# Side-chain swaps in a minibinder for a DUF3783 protein

The target was a bacterial DUF3783 domain-containing protein.

Target sequence: MSDSEFQPIGTGDERMFGPRAFVVSGFEASEQALFLRVLQDAGVGEVPVCFAGHEESQQQLGVLAASPQPAPRPSALARAVVLSGATEAELHRVMSAYRTRGLPRPLWATLTQTSADWTLAELLEELAAERAAIEGA

Starting minibinder sequence: EAVFEYFFRKFLRLARELGTEEAWRAFLEFLLYSHRLRDYFRRNPDRDDDEVRVYFRNIFAEILEPFGLPRR

This is the structural model for those sequences.
Amino acid sequence: MSDSEFQPIGTGDERMFGPRAFVVSGFEASEQALFLRVLQDAGVGEVPVCFAGHEESQQQLGVLAASPQPAPRPSALARAVVLSGATEAELHRVMSAYRTRGLPRPLWATLTQTSADWTLAELLEELAAERAAIEGA
Amino acid sequence: EAVFEYFFRKFLRLARELGTEEAWRAFLEFLLYSHRLRDYFRRNPDRDDDEVRVYFRNIFAEILEPFGLPRR
């Protein structure tokens, strides 16, 4: 047994699907700087971020993750953070760091081979419906 | 808990609607993977429900992808 003291489920270090990026929506301009600080606190501050507005919501998530760019546009989009190319450890660190900053709770997702073909708008609808069903009973 | 129940019902409804042997095998695979996830989160209580949802959603997506099944 190569590690008898600690055996996490999943490797924690295996990189999940997608190019390394964050696709983010629903953050006001002042909140975007705080979000970038969250990523620095989590040790992933070098990862490119796409701040998505309405126009970006009509594009596929795989396209947004492959060409992240700063677009500090307010929008009526739901607040969400989509991690692409992250590890399980990075997911946990980002979510933990986010909670310490006092920002409103976003919808969370990691990019999958399936969802890469969805538009951001489609993913946001699915995530919101999921949250409503689970929390609304 | 509530997250497991949500994905359980979603998978069960899908398997019943499709009615194929493949759909029922996918449902059984979901049950096996969800058991491992529930054990993991039991041992890691500092994970919140948002993180649990991400993991269950990923299992749901991975199991359905090989069958080309729709999602909601």

All structures here were predicted, and each binding outcome was computed from them rather than measured.

## The third helix and its neighbors

Trial 1 made two swaps, D46W and R53E, in the starting design, which was the first reference (the best design so far). The binder's loop residue Asp46 had grazed target His92 and Arg99. Its third-helix Arg53 had touched target Ile134 and paired with Glu135, close to the like charges of Arg105 and Arg131.

Predicted binding was weaker. Trp46 lay against target His92 and Glu53 formed salt bridges with Arg105 and Arg131, but the binder shifted position. These favorable-looking contacts did not explain the loss, and neither swap could be blamed alone.

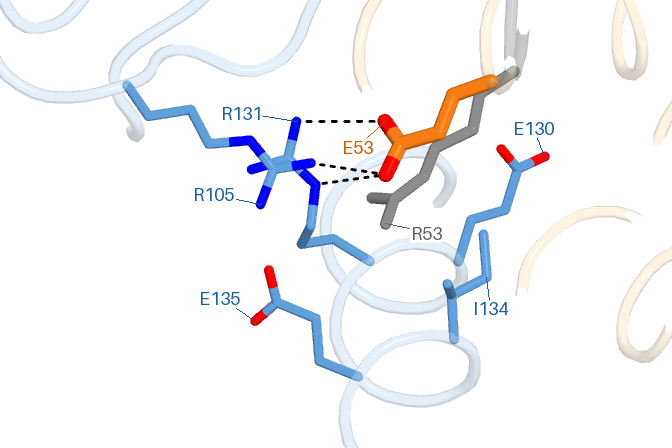
R53E, with the old side chain in gray, the new one in orange, and target Arg105, Arg131, Ile134 and Glu135 in blue. The close-ups each come from a single predicted structure, whose polar contacts are dashed; the text follows the consensus of the predictions, so the two can differ.

In trial 2, N58M replaced a third-helix asparagine that hydrogen-bonded to target Thr110. The predicted effect was neutral. Met58 reached target Met16, while binder Tyr55 and Ala61 met target Leu91 and Thr112, respectively. Added packing may have offset the lost hydrogen bond.

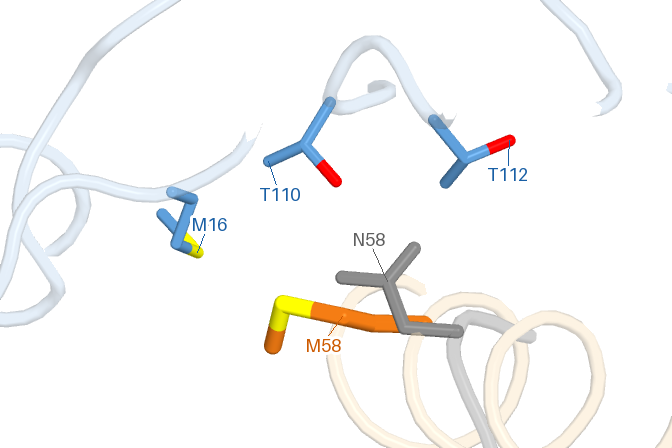
N58M beside target Met16, Thr110 and Thr112.

Trial 3 combined F7K and D46E. Phe7, in the binder's first helix, had rested on target Glu130, while Asp46 had only brushed the target. The pair was predicted to be deleterious. The binder could not be placed reliably, so there were no new contacts to interpret, though loss of the aromatic ring was one possible cause.

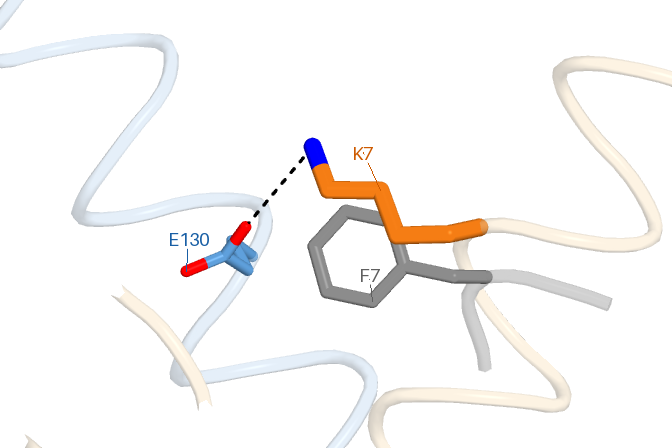
F7K next to target Glu130.

Trial 4, D50E, lengthened a third-helix acid that formed salt bridges with target Arg105 and Arg131 and leaned on Trp108. Predicted binding was about the same. Glu50 kept those partners and added target Met95, but also approached the negative Glu135. The extra packing and the repulsion may have cancelled.

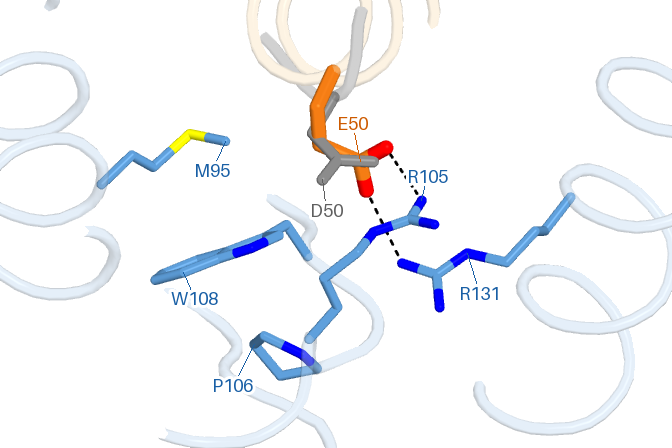
D50E among target Met95, Arg105, Trp108 and Arg131.

Trial 5 tested V54S, one turn along the same helix, where valine sat against target Trp108. The predicted effect was negative, and no dependable arrangement of the complex emerged. A small, polar serine probably could not cover the tryptophan ring as valine's methyl groups had.

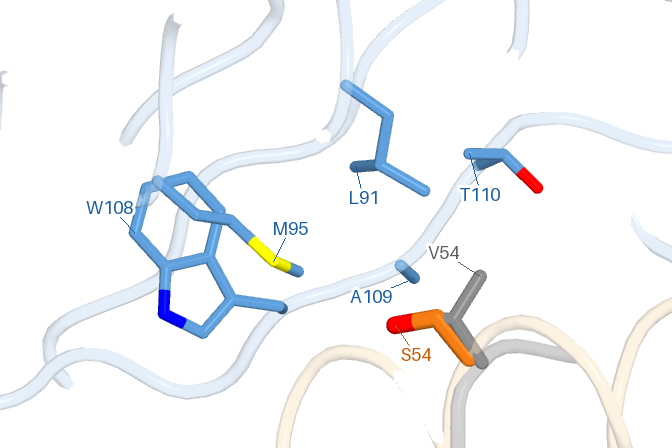
V54S with target Leu91, Met95, Trp108 and Thr110.

## The first helix and both ends of the third

In trial 6, F7Q alone replaced the binder's ring lying on target Glu130. Predicted binding weakened. Gln7 hydrogen-bonded to Glu130 and binder Arg72 gained a salt bridge to target Glu126, but the binder moved and its Tyr6 lost contact with target Ile134. The ring may have seated the first helix in a way that a polar side chain could not, which would also fit trial 3.

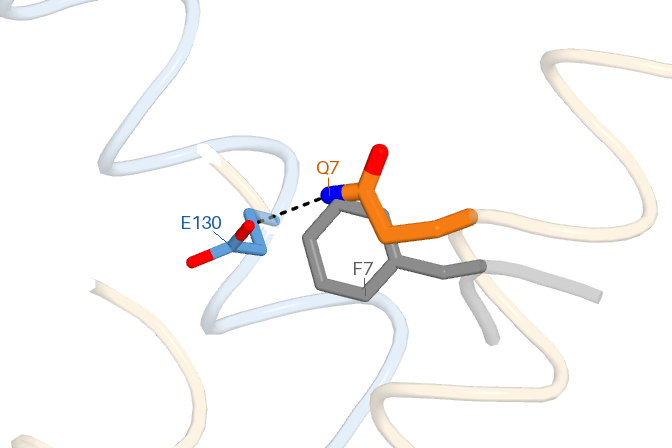
F7Q next to target Glu130.

Trial 7 paired V3L with E51L. The binder's first-helix Val3 had skimmed target Ile134, and its third-helix Glu51 had hydrogen-bonded to target His92 while touching Met95. Together the swaps had a negative predicted effect. The binder's placement was too uncertain to interpret, and this trial could not separate the two changes.

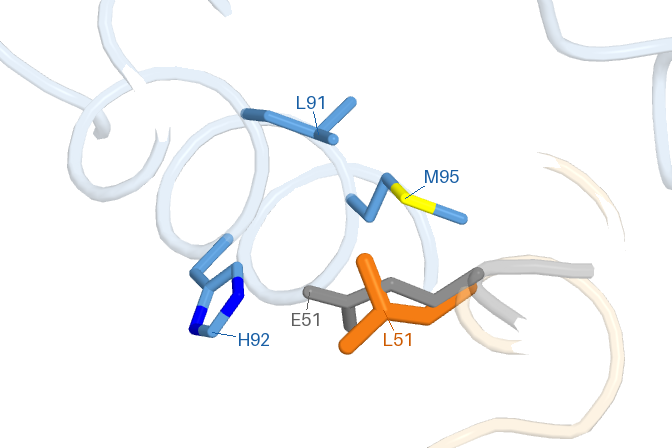
E51L near target Leu91, His92 and Met95.

Trial 8 introduced E65L late in the third helix, where glutamate lay against target Gln113. The swap was predicted to be beneficial and entered the reference. Leu65 kept the same partner, and binder Tyr55 gained contact with target Ile9. Since the glutamate had formed no salt bridge with the target, an uncharged side chain perhaps offered similar packing at a lower cost of shedding water.

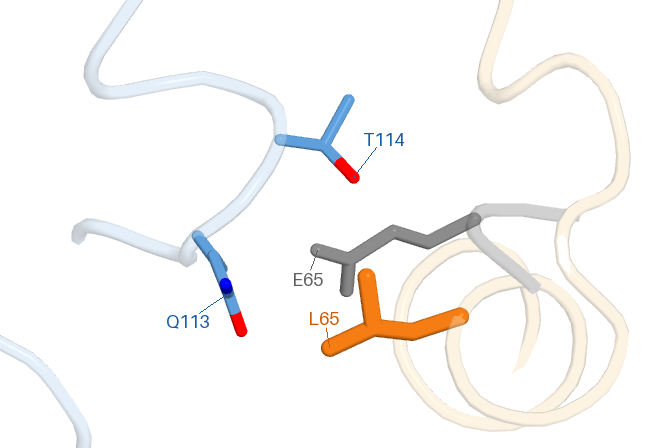
E65L beside target Gln113 and Thr114.

Trial 9 made A2P at the start of the first helix, where alanine had only marginal contact with target Ile134. Predicted binding was stronger, and the swap was carried forward. Pro2 touched Ile134 just as lightly, so contacts did not explain the gain. Proline often suits the first turn of a helix and may have steadied this one.

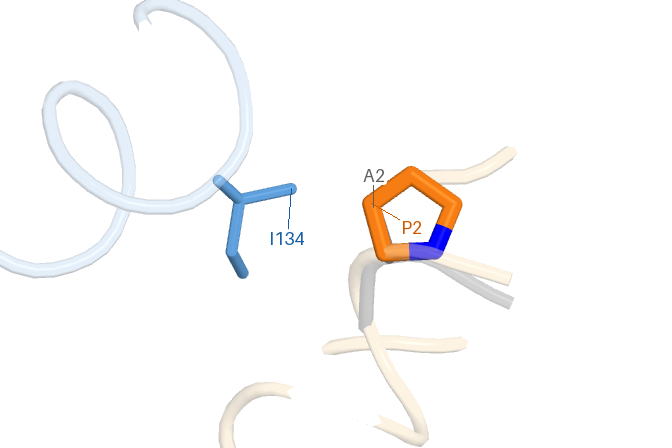
A2P near target Ile134.

In trial 10, L65T exchanged the binder's new leucine, which rested on target Gln113, for a smaller polar residue. Predicted binding changed little, and leucine stayed. Thr65 hydrogen-bonded to target Thr114 instead. With two different uncharged residues performing alike, the gain in trial 8 plausibly came from removing glutamate.

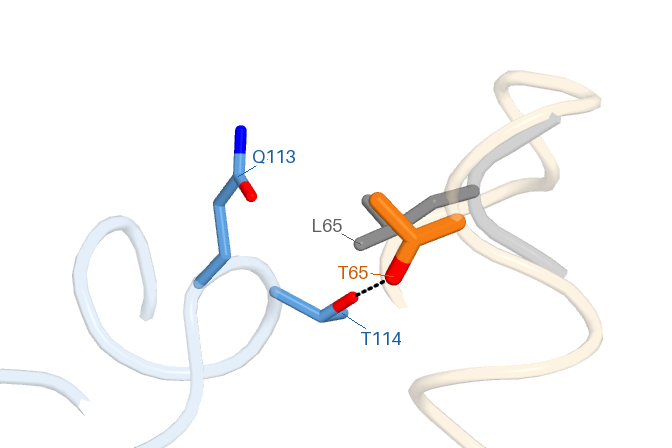
L65T beside target Gln113 and Thr114.

## The loop before the third helix and the helical faces

Trial 11, D50I, put a branched hydrocarbon in place of the binder aspartate that bridged target Arg105 and Arg131. Predicted binding was far weaker. Ile50 contacted target Met95, Arg105 and Trp108, and binder Ala61 gained a backbone hydrogen bond to target Thr114, but both salt bridges vanished. Because glutamate had been tolerated here, negative charge was probably what the two arginines required.

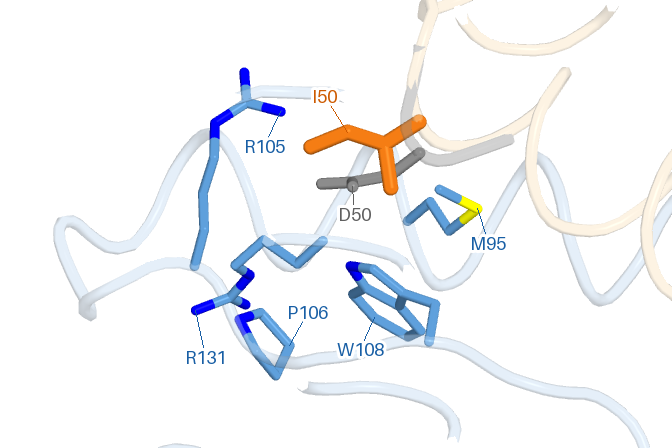
D50I among target Met95, Arg105, Trp108 and Arg131.

Trial 12 joined R47I and A61Y. The binder's loop residue Arg47 had hydrogen-bonded to target His92, whereas its third-helix Ala61 scarcely reached target Thr112 and Thr114. The predicted effect was positive, and both swaps passed into the reference.

Ile47 largely let go of target His92. Tyr61 lay against target Thr114 and Trp118 and made a backbone hydrogen bond to Thr114. A ring filling space left empty by alanine was a plausible explanation, but neither swap was tested alone.

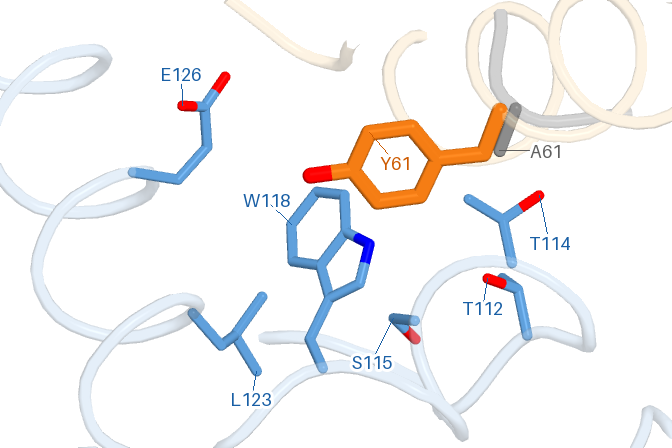
A61Y with target Thr112, Thr114, Trp118 and Glu126.

In trial 13, D48S removed a binder loop charge that paired with target Arg99. The swap was predicted to be neutral and was not kept. Ser48 made only glancing contact with target Met95 and Arg99. Unlike the salt bridges at binder position 50, this one seemed dispensable, perhaps because water could readily replace it.

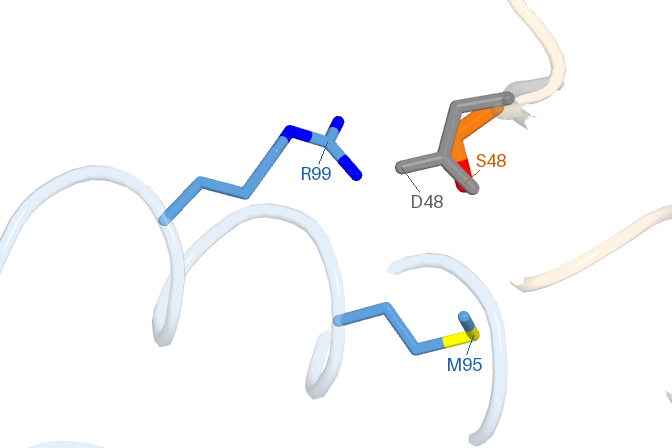
D48S near target Met95 and Arg99.

Trial 14 combined Y33R with N58M. In the reference, second-helix Tyr33 touched target Phe6, and binder Asn58 hydrogen-bonded to target Thr110 while contacting Thr112. Predicted binding stayed about level, leaving the reference unchanged.

Arg33 found no steady partner, while Met58 settled against target Ile9, Met16 and Thr110. Binder Asp48 and Tyr55 gained packing with target Arg99 and Pro8, respectively, but binder Tyr40 and Val54 lost theirs with target Ile9 and Thr110. The gains and losses may have balanced.

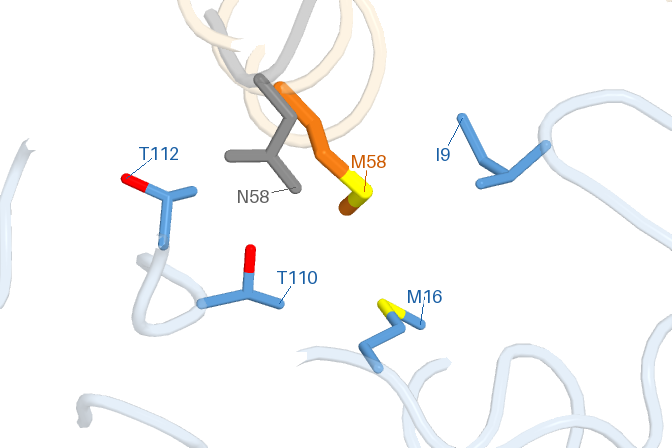
N58M among target Ile9, Met16, Thr110 and Thr112.

## Charged side chains of the third helix and tail

Trial 15, R53A, shortened the binder arginine that touched target Ile134 and paired with Glu135 but sat near Arg105 and Arg131. Predicted binding strengthened, and this design became the reference. Ala53 only grazed target Glu130, and binder Tyr55 gained contact with target Pro8.

Relief of repulsion between arginines probably outweighed the lost salt bridge. Glutamate had also removed that repulsion in trial 1, but it brought a charge of its own and came with D46W, either of which might have masked the benefit.

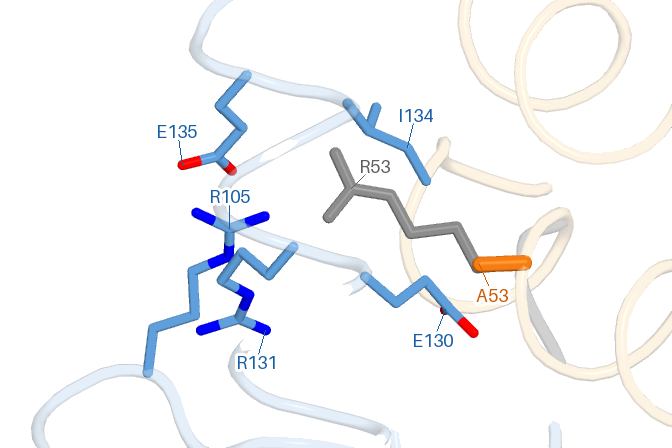
R53A with target Arg105, Glu130, Arg131, Ile134 and Glu135.

Trial 16 made R71A in the binder's tail, where arginine lay across target Thr114 and Trp118. The predicted effect was neutral, so arginine remained. Ala71 hardly reached either residue. Binder Tyr33 gained a hydrogen bond to the backbone of target Phe6, while binder Tyr61 lost one to target Glu126, and binder Tyr55 and Asn58 lost some packing. The arginine's contacts apparently added little overall.

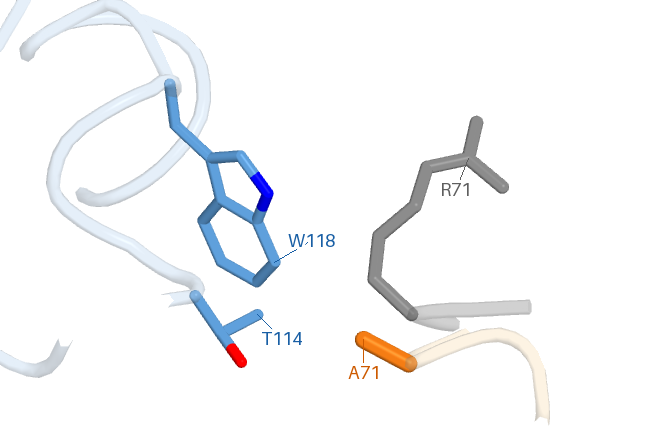
R71A beside target Thr114 and Trp118.

In trial 17, R57Q replaced a third-helix arginine that hydrogen-bonded to the backbone of target Trp108, rested on Leu127 and formed a salt bridge with Glu130. The swap was predicted to be deleterious. Gln57 kept the backbone bond and hydrogen-bonded to Glu130, but the salt bridge and Leu127 contact were gone, and binder Asn58 lost contact with target Thr112. Arginine's charge and reach both probably mattered.

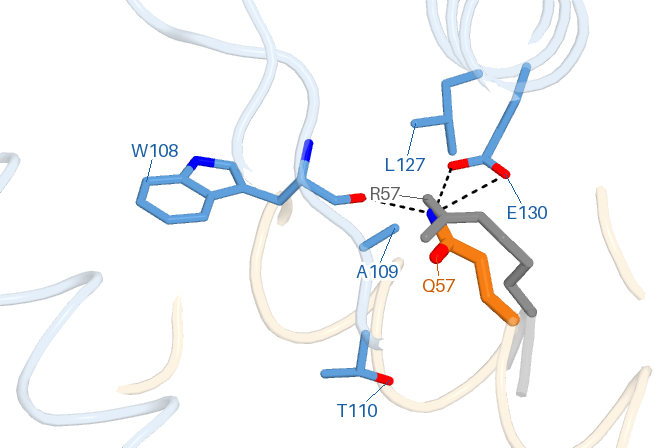
R57Q among target Trp108, Leu127 and Glu130.

Trial 18 tested E51L alone, replacing the binder glutamate that hydrogen-bonded to target His92 and touched Met95. The result was weaker predicted binding. Leu51 contacted target Leu91, His92 and Met95 but could not supply the hydrogen bond. Binder Val54 also lost its packing with target Leu91 and Thr110, as did binder Asn58 with target Thr112. The polar contact may have helped align the helix, and its loss could have contributed in trial 7 too.

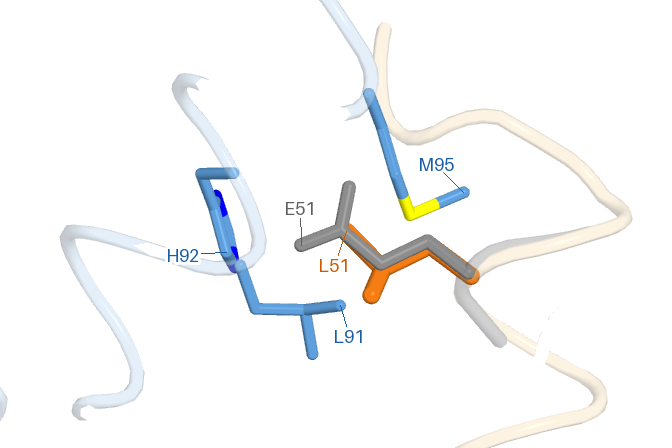
E51L with target Leu91, His92 and Met95.

## The whole interface

The best design overall came from trial 15 and carried A2P, R47I, R53A, A61Y and E65L. Its predicted binding was far stronger than that of the starting design, and its interface was modelled with confidence.

Final sequence: EPVFEYFFRKFLRLARELGTEEAWRAFLEFLLYSHRLRDYFRRNPDIDDDEVAVYFRNIFYEILLPFGLPRR

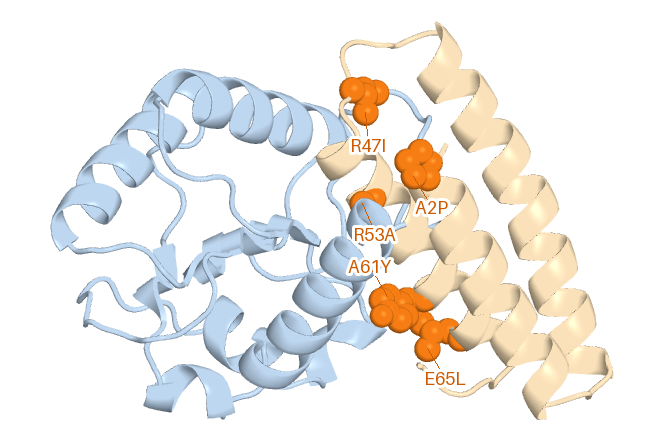
The final complex, with the target in pale blue, the binder in pale orange, and side chains that differ from the start as orange spheres.

The predictions favored an interface carried mainly by the binder's third helix. Position 50 called for an acid, either aspartate or glutamate, facing target Arg105 and Arg131. The other preferred anchors were a hydrogen-bonding glutamate at 51 for target His92, a nonpolar valine at 54 for target Trp108, and an arginine at 57 for target Glu130. On the first helix, an aromatic ring was preferred at 7.

Around these anchors, the predictions favored proline at binder position 2, a small uncharged residue at 53 and an uncharged one at 65, along with tyrosine at 61 and isoleucine at 47 as a pair. Positions 48, 58 and 71 tolerated the swaps tried. The changes to avoid were polar replacements at 7 or 54, a positive charge at 53, loss of the charged side chains at 51 or 57 and, above all, trading the acid at 50 for hydrophobic packing.